# Side-chain replacements in a nanobody against a Holliday junction resolvase

The surface this nanobody covers is mostly one helical stretch of its target, a Holliday junction resolvase from Bacillota, possibly represented by a single domain. Tyrosine, leucine and alanine side chains lie there among acidic and basic ones, and a strand and loop from near the N-terminus border the patch. All structures and all gains or losses in binding described here come from computation, and none has been checked by measurement.

Target sequence: MIEFTVLGEPVAQGRPKFSTVGGFPRAYDPAKSRDYKDYVRLAAREFAPAALLEGALGIAVIAYRSTPKSFSKKRAEAAERGEILPISKPDADNYLKGVKDALKGIIWKDDSQVVDAFVKKRYSSKPRIEIKIKELQ

Starting nanobody: EVQLVESGGGLVQTGGSLRLSCTASGSISNFNLMGWYRQVPGTQYELVAGILLGRRIYYEDSVKGRFTISRDNAKNTLYLQMNSLKPEDTGMYYCAGYSVSRGRKSWGQGTQVTVSS

Predicted structure:
Amino acid sequence: MIEFTVLGEPVAQGRPKFSTVGGFPRAYDPAKSRDYKDYVRLAAREFAPAALLEGALGIAVIAYRSTPKSFSKKRAEAAERGEILPISKPDADNYLKGVKDALKGIIWKDDSQVVDAFVKKRYSSKPRIEIKIKELQ
Amino acid sequence: EVQLVESGGGLVQTGGSLRLSCTASGSISNFNLMGWYRQVPGTQYELVAGILLGRRIYYEDSVKGRFTISRDNAKNTLYLQMNSLKPEDTGMYYCAGYSVSRGRKSWGQGTQVTVSS
Repeated sequence: MIEFTVLGEPVAQGRPKFSTVGGFPRAYDPAKSRDYKDYVRLAAREFAPAALLEGALGIAVIAYRSTPKSFSKKRAEAAERGEILPISKPDADNYLKGVKDALKGIIWKDDSQVVDAFVKKRYSSKPRIEIKIKELQ
Repeated sequence: EVQLVESGGGLVQTGGSLRLSCTASGSISNFNLMGWYRQVPGTQYELVAGILLGRRIYYEDSVKGRFTISRDNAKNTLYLQMNSLKPEDTGMYYCAGYSVSRGRKSWGQGTQVTVSS
């Protein structure tokens, strides 16, 4: 079981952008999404195995978004308990996509190894992403 | 917004050394990640060396044992000591800092390193 937390406001995978630098179209990652993934990669290296995992994996990701400052104290407490849930963008699967992209080549060889995947989107006064990786075989 | 200014680049012979400095306009203790990136003309930026949370150090494999990253919080300065330089190390070197509160990297303007054979 590999388990760690990345502190700070979670950033979901952004849509790829295209440019024509050098006269050819090129897909590239938006700066905010790219910068967040670089941060996740470096945070993950402390927990990386000596050799990349090659078997079947399960992954669980919880993206804790900042509780809106407009919430009353009572509403913020309910949000902390998971009674008020974030239903605005970014979509939960884009948080998962960003984390998987970040961890490929750090923890596992190939995304095809991930056979079980869970993602949750929540509010918290302590914004973060919590990541668990389980070897299934 | 914290501004970053690099210095210490230049022309050096193969096997030589350079010390890059990156001075911040404010406290560098606020960065969760500070690092040096390089860009060879016509390529993407690559992370050369980084400090996570002010203490955990990363080196790209091609520079391990030759480059040393360090920081001085009192001077708000990040350093890259580059030894045993090779022509392949030629490129524009950028200092960058990432804080979770800003959600984006702050970048310097870059300093050119040229290693002649």

Numbering is sequential along each chain and follows no antibody scheme. In the starting model, the nanobody's CDR1 and CDR2 loops, with framework Leu47, cover the target from Tyr39 to Glu46. CDR3 reaches target Asp35, Asp38 and Tyr39, along with Leu7 and Gly8 at the border. Each design makes one replacement in the running best, initially the starting nanobody, and is compared with it.

## Leu33→Phe

Leu33, in the nanobody's CDR1, packs against target Leu42. With phenylalanine in its place, predicted affinity increases, and this design becomes the running best.

The ring keeps the contact with target Leu42, while the nanobody's Tyr58 gains a hydrogen bond to that residue's backbone. A broader nonpolar side chain probably covers the leucine more fully, though the new bond may also contribute.

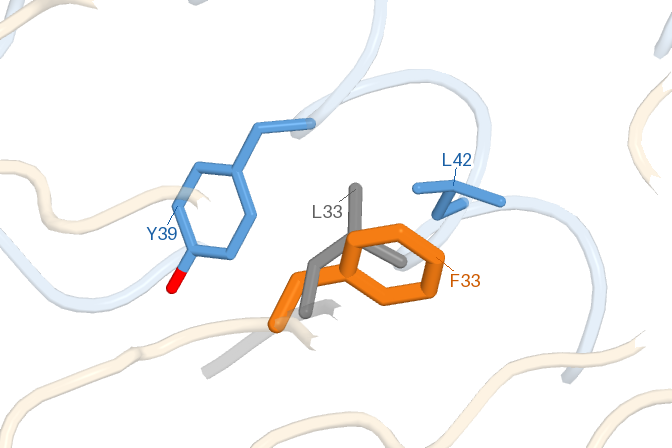
Leu33→Phe beside target Tyr39 and Leu42, with the old side chain in gray, the new one in orange and target residues in blue, as in all close-ups. Here and below, any dashes link polar atoms that lie close in one sampled model; some don't hold up in repeat predictions, and the text doesn't count them.

## Leu53→Asn

In CDR2, Leu53 only grazes target Tyr39. The asparagine design is superior by the score, so the replacement is carried forward alongside Phe33.

Asn53 makes a hydrogen bond to target Tyr39. Elsewhere in the nanobody, Val100 gains contact with target Tyr36, and Tyr58 loses its recently formed backbone bond. Tyrosine offers a polar hydroxyl as well as a ring, and an amide that can pair with it plausibly does more than a leucine that hardly reaches it.

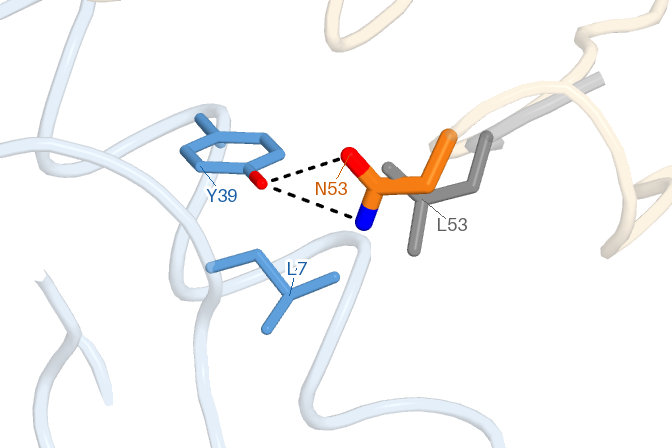
Leu53→Asn with target Leu7 and Tyr39.

## Gly103→Arg

Gly103 of CDR3 brushes target Ala31, Lys32 and Asp35. When it becomes arginine, predicted affinity decreases sharply, and the glycine stays.

The modelled complex has no reliable arrangement, so contacts cannot explain the result. The loop may need the backbone freedom of glycine, or a long cation may be unwelcome near target Lys32.

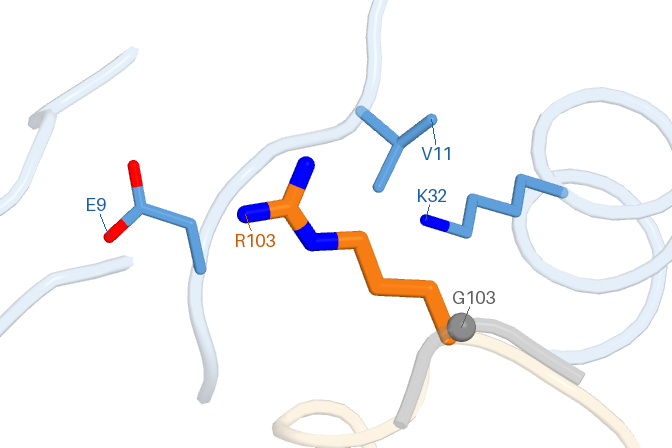
Gly103→Arg with target Glu9, Val11 and Lys32.

## Tyr98→Phe

The nanobody's Tyr98, also in CDR3, rests against target Asp35 and Tyr39, and phenylalanine removes only its hydroxyl. This design is far inferior by the score and is set aside.

No dependable binding geometry emerges. The hydroxyl has no identified hydrogen bond to the target, so the contacts leave the size of the loss unexplained. It may support the loop or suit the polar surroundings of target Asp35.

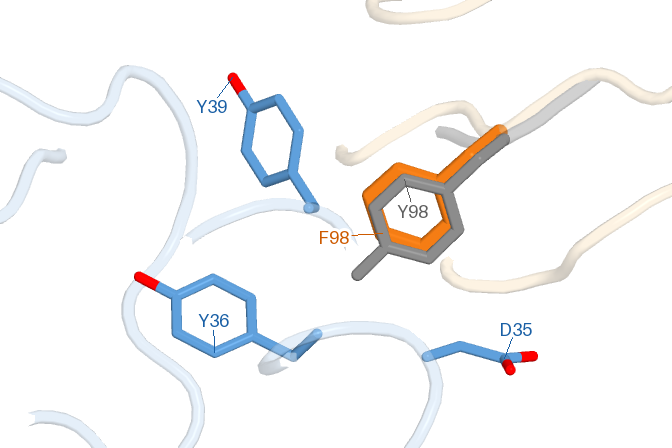
Tyr98→Phe laid onto the earlier design's pose, with target Asp35, Tyr36 and Tyr39.

## Val100→Leu

Val100 of CDR3 lies where the target's loop meets its helix, touching Gly8, Glu9, Tyr36 and Tyr39. Leucine brings a large decrease in predicted affinity, leaving the running best unchanged.

The nanobody can no longer be placed with confidence. Leucine is nonpolar like valine but reaches farther, which suggests that space here is limited.

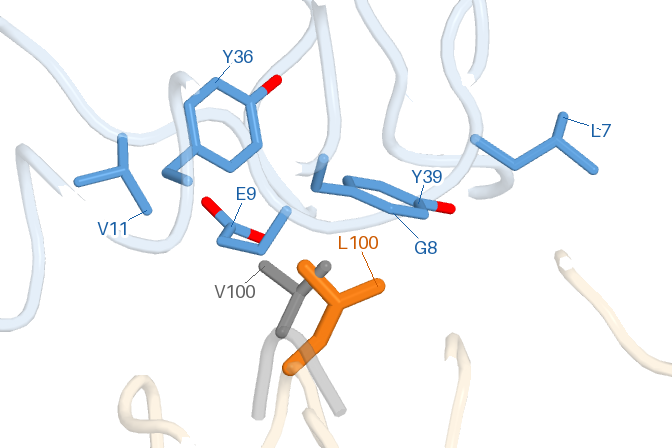
Val100→Leu among target Leu7, Gly8, Glu9, Val11, Tyr36 and Tyr39.

## Val100→His

Histidine puts a polar ring in place of the same valine, between the target's Gly8–Glu9 loop and its tyrosines. The design proves far inferior by the score, and valine remains.

His100 forms a hydrogen bond to the backbone of target Leu7 and packs against Gly8 and Tyr39, but loses Glu9 and Tyr36. As with leucine, bulk is a likely problem. An added hydrogen bond need not compensate for a poorer fit.

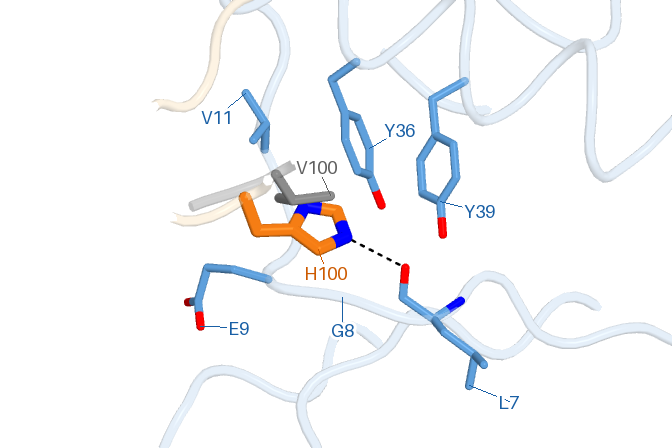
Val100→His with target Leu7, Gly8, Glu9, Val11, Tyr36 and Tyr39.

## Arg104→Leu

Arg104 in CDR3 leans on target Ala31. Exchanging it for leucine decreases predicted affinity steeply, so arginine is retained.

The prediction settles on no trustworthy pose. Leucine might seem a natural partner for alanine, but this end of the target helix is rich in charged residues, including Asp35, and probably suits a long, charged side chain better.

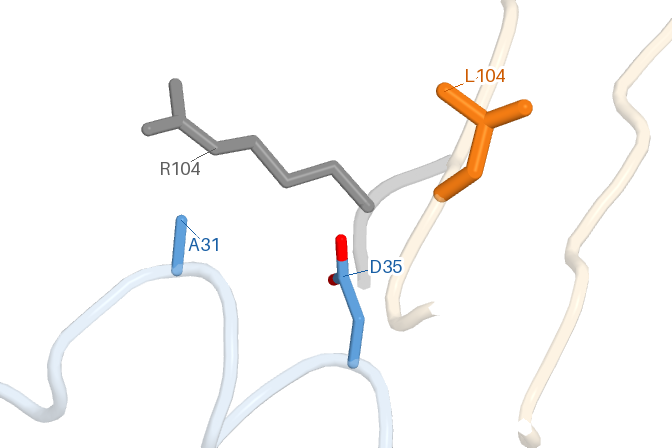
Arg104→Leu overlaid on the earlier design's pose, with target Ala31 and Asp35.

## Asn32→Phe

In the running best, Asn32 of CDR1 both packs against target Tyr39 and forms a hydrogen bond with it. The phenylalanine design is much inferior by the score and is dropped.

Its position on the target is uncertain. Although aromatic rings can stack, phenylalanine cannot reproduce the amide's hydrogen bond, and it may crowd the target tyrosine.

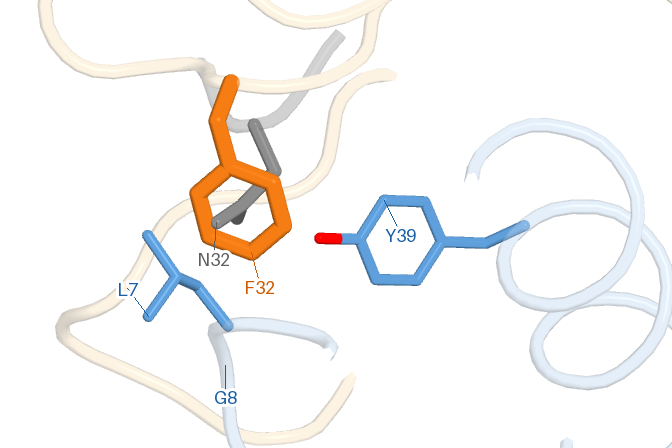
Asn32→Phe near target Leu7, Gly8 and Tyr39.

## Asn32→Ile

Isoleucine offers a smaller nonpolar substitute for the nanobody asparagine that touches and bonds to target Tyr39. Predicted affinity decreases greatly here too, and Asn32 stays.

Again no credible complex is obtained. Since hydrophobic residues of different size and shape both fare poorly, the compact, polar character of asparagine seems to matter.

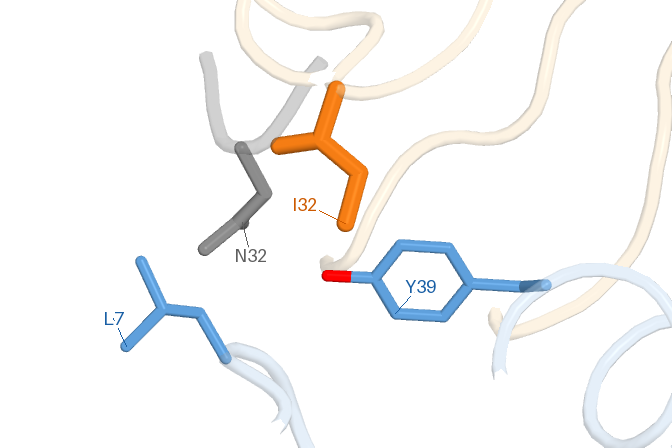
Asn32→Ile beside target Leu7 and Tyr39.

## Val100→Ser

Serine shortens the CDR3 side chain that meets target Gly8, Glu9, Tyr36 and Tyr39, and gives it a hydroxyl. Predicted affinity increases, and Ser100 joins Phe33 and Asn53 in the running best.

Ser100 keeps the contacts with target Gly8 and Glu9 but gives up the tyrosines. Other nanobody residues move in: Phe33 now touches target Tyr39, Tyr98 touches Tyr36, and Arg104 touches Lys32, although Leu52 loses a contact with target Leu42. The smaller residue may let its neighbors settle closer to the helix, consistent with the poor showing of leucine and histidine.

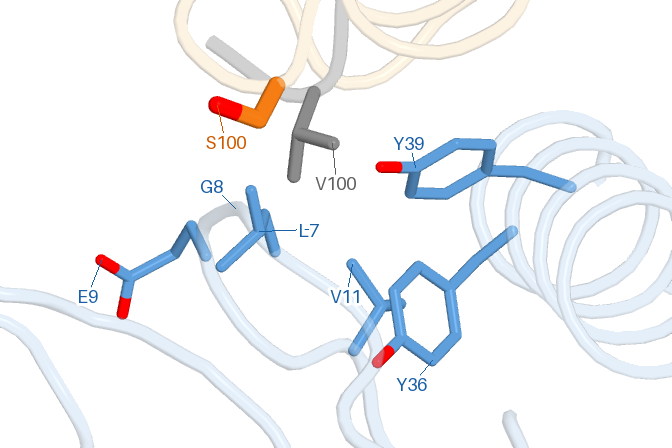
Val100→Ser amid target Leu7, Gly8, Glu9, Val11, Tyr36 and Tyr39.

## Ser101→Arg

The next CDR3 residue, Ser101, has no persistent contact with the target. With arginine, predicted affinity is essentially unchanged, and the replacement is not adopted.

Arg101 finds no lasting partner either, while the nanobody's Asn53 loses a contact with target Leu7. Position 101 probably faces solvent, where extra length and charge make little difference.

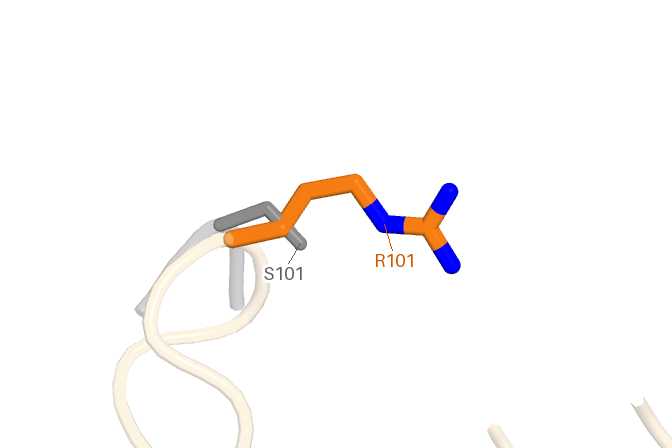
Ser101→Arg, with no target residue near enough to be drawn.

## Ser100→Asp

Aspartate introduces a negative charge where the nanobody's Ser100 packs against target Gly8 and Glu9. The design is inferior by the score, so serine is kept.

Asp100 preserves that packing and adds a hydrogen bond to the backbone of target Glu9. The nanobody's Arg104, however, loses a salt bridge with target Asp35, while also leaving the vicinity of like-charged Arg34. The lost bridge and the placement of a carboxylate beside a glutamate may together outweigh the new bond.

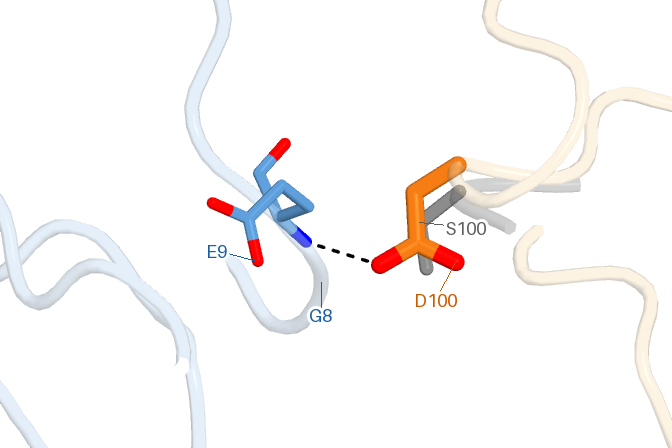
Ser100→Asp against target Gly8 and Glu9.

## Ser100→Gly

Glycine removes the nanobody side chain that rests on target Gly8 and Glu9. A large decrease in predicted affinity follows, and the running best stands.

Gly100 makes only glancing contact with target Glu9. The nanobody's Arg104 moves away from target Arg34 and trades its salt bridge with Asp35 for one with Asp29, while Leu52 regains target Leu42. Lost packing and a more flexible CDR3 are plausible causes. Taken together, the variants suggest that position 100 needs a side chain, preferably a small, uncharged one.

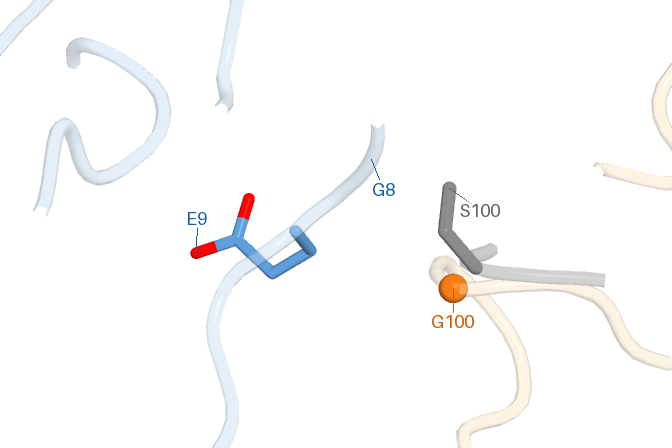
Ser100→Gly with target Gly8 and Glu9.

## Arg104→Ile

In the Ser100 running best, the nanobody's Arg104 packs against target Ala31 and Lys32 and forms a salt bridge with Asp35, despite lying near positively charged Arg34. With isoleucine, the design is far inferior by the score and is not carried forward.

Its binding mode cannot be determined reliably. Isoleucine removes any repulsion from target Arg34, but also the means of pairing with Asp35. Together with the leucine result, this suggests that arginine's reach and charge are worth the unfavorable neighbor.

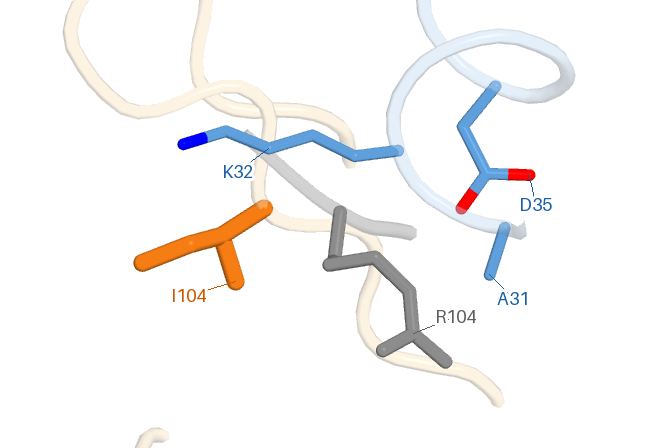
Arg104→Ile superimposed on the earlier design's pose, with target Ala31, Lys32 and Asp35.

## Tyr58→Gly

Tyr58 of CDR2 lies against target Arg45. On replacement with glycine, predicted affinity decreases substantially, and the tyrosine is kept.

Gly58 holds no stable contact with the target, and a new hydrogen bond from the nanobody's Tyr37 to target Asp38 does not make up the difference. An aromatic ring is a good surface for arginine to lie on, so its removal probably costs useful packing. Glycine may also loosen the nanobody's backbone.

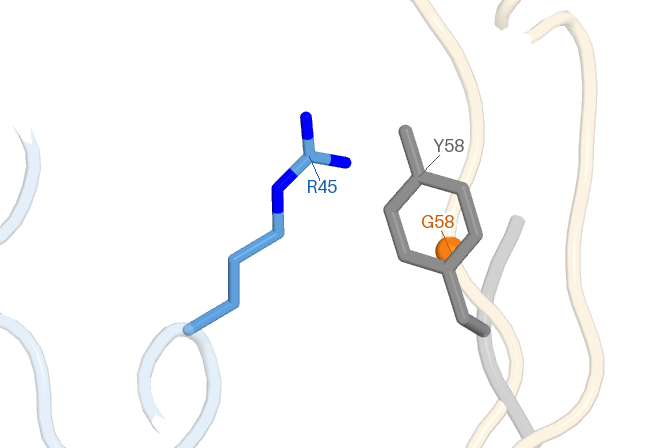
Tyr58→Gly beside target Arg45.

## The resulting nanobody

The best design overall carries Leu33→Phe, Leu53→Asn and Val100→Ser. It is far superior to the starting nanobody by the score, though its modelled interface is only moderately certain.

Final nanobody: EVQLVESGGGLVQTGGSLRLSCTASGSISNFNFMGWYRQVPGTQYELVAGILNGRRIYYEDSVKGRFTISRDNAKNTLYLQMNSLKPEDTGMYYCAGYSSSRGRKSWGQGTQVTVSS

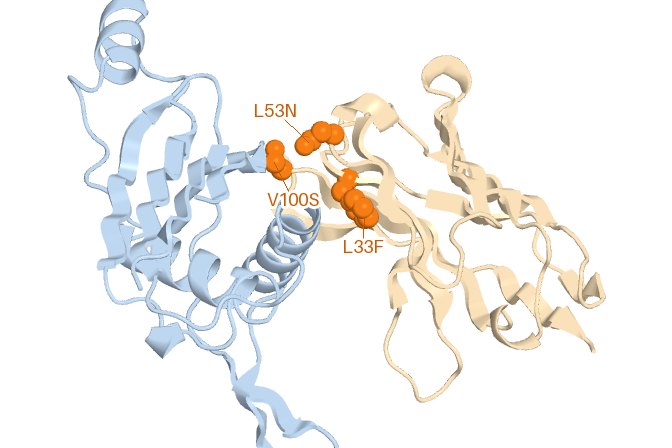
The whole final complex, with the target in pale blue, the nanobody in pale orange and side chains that differ from the start as orange spheres.

## What this target wants from a binder

The predictions favor a mixed polar and nonpolar surround for target Tyr39. The binder's Phe33, Leu52 and Tyr98 pack against it, with Phe33 also covering target Leu42. Compact amides suit binder positions 32 and 53: in the final model Asn32 supplies packing and Asn53 the hydrogen bond. Position 98 does better with tyrosine than with phenylalanine.

Along the charged parts of the helix, the models pair binder Arg104 with target Asp35, Lys105 with Asp38, and Arg56 with Glu46, although the lysine and Arg56 are untested by replacement. They also favor the binder's aromatic Tyr58 against target Arg45. Beside target Gly8 and Glu9, small, neutral serine is the preferred residue at binder position 100, while position 101 appears tolerant.

The predictions argue against hydrophobic replacements at binder positions 32 and 104, arginine in place of Gly103, and loss of the ring at 58. At position 100, they disfavor added bulk, negative charge and complete removal of the side chain.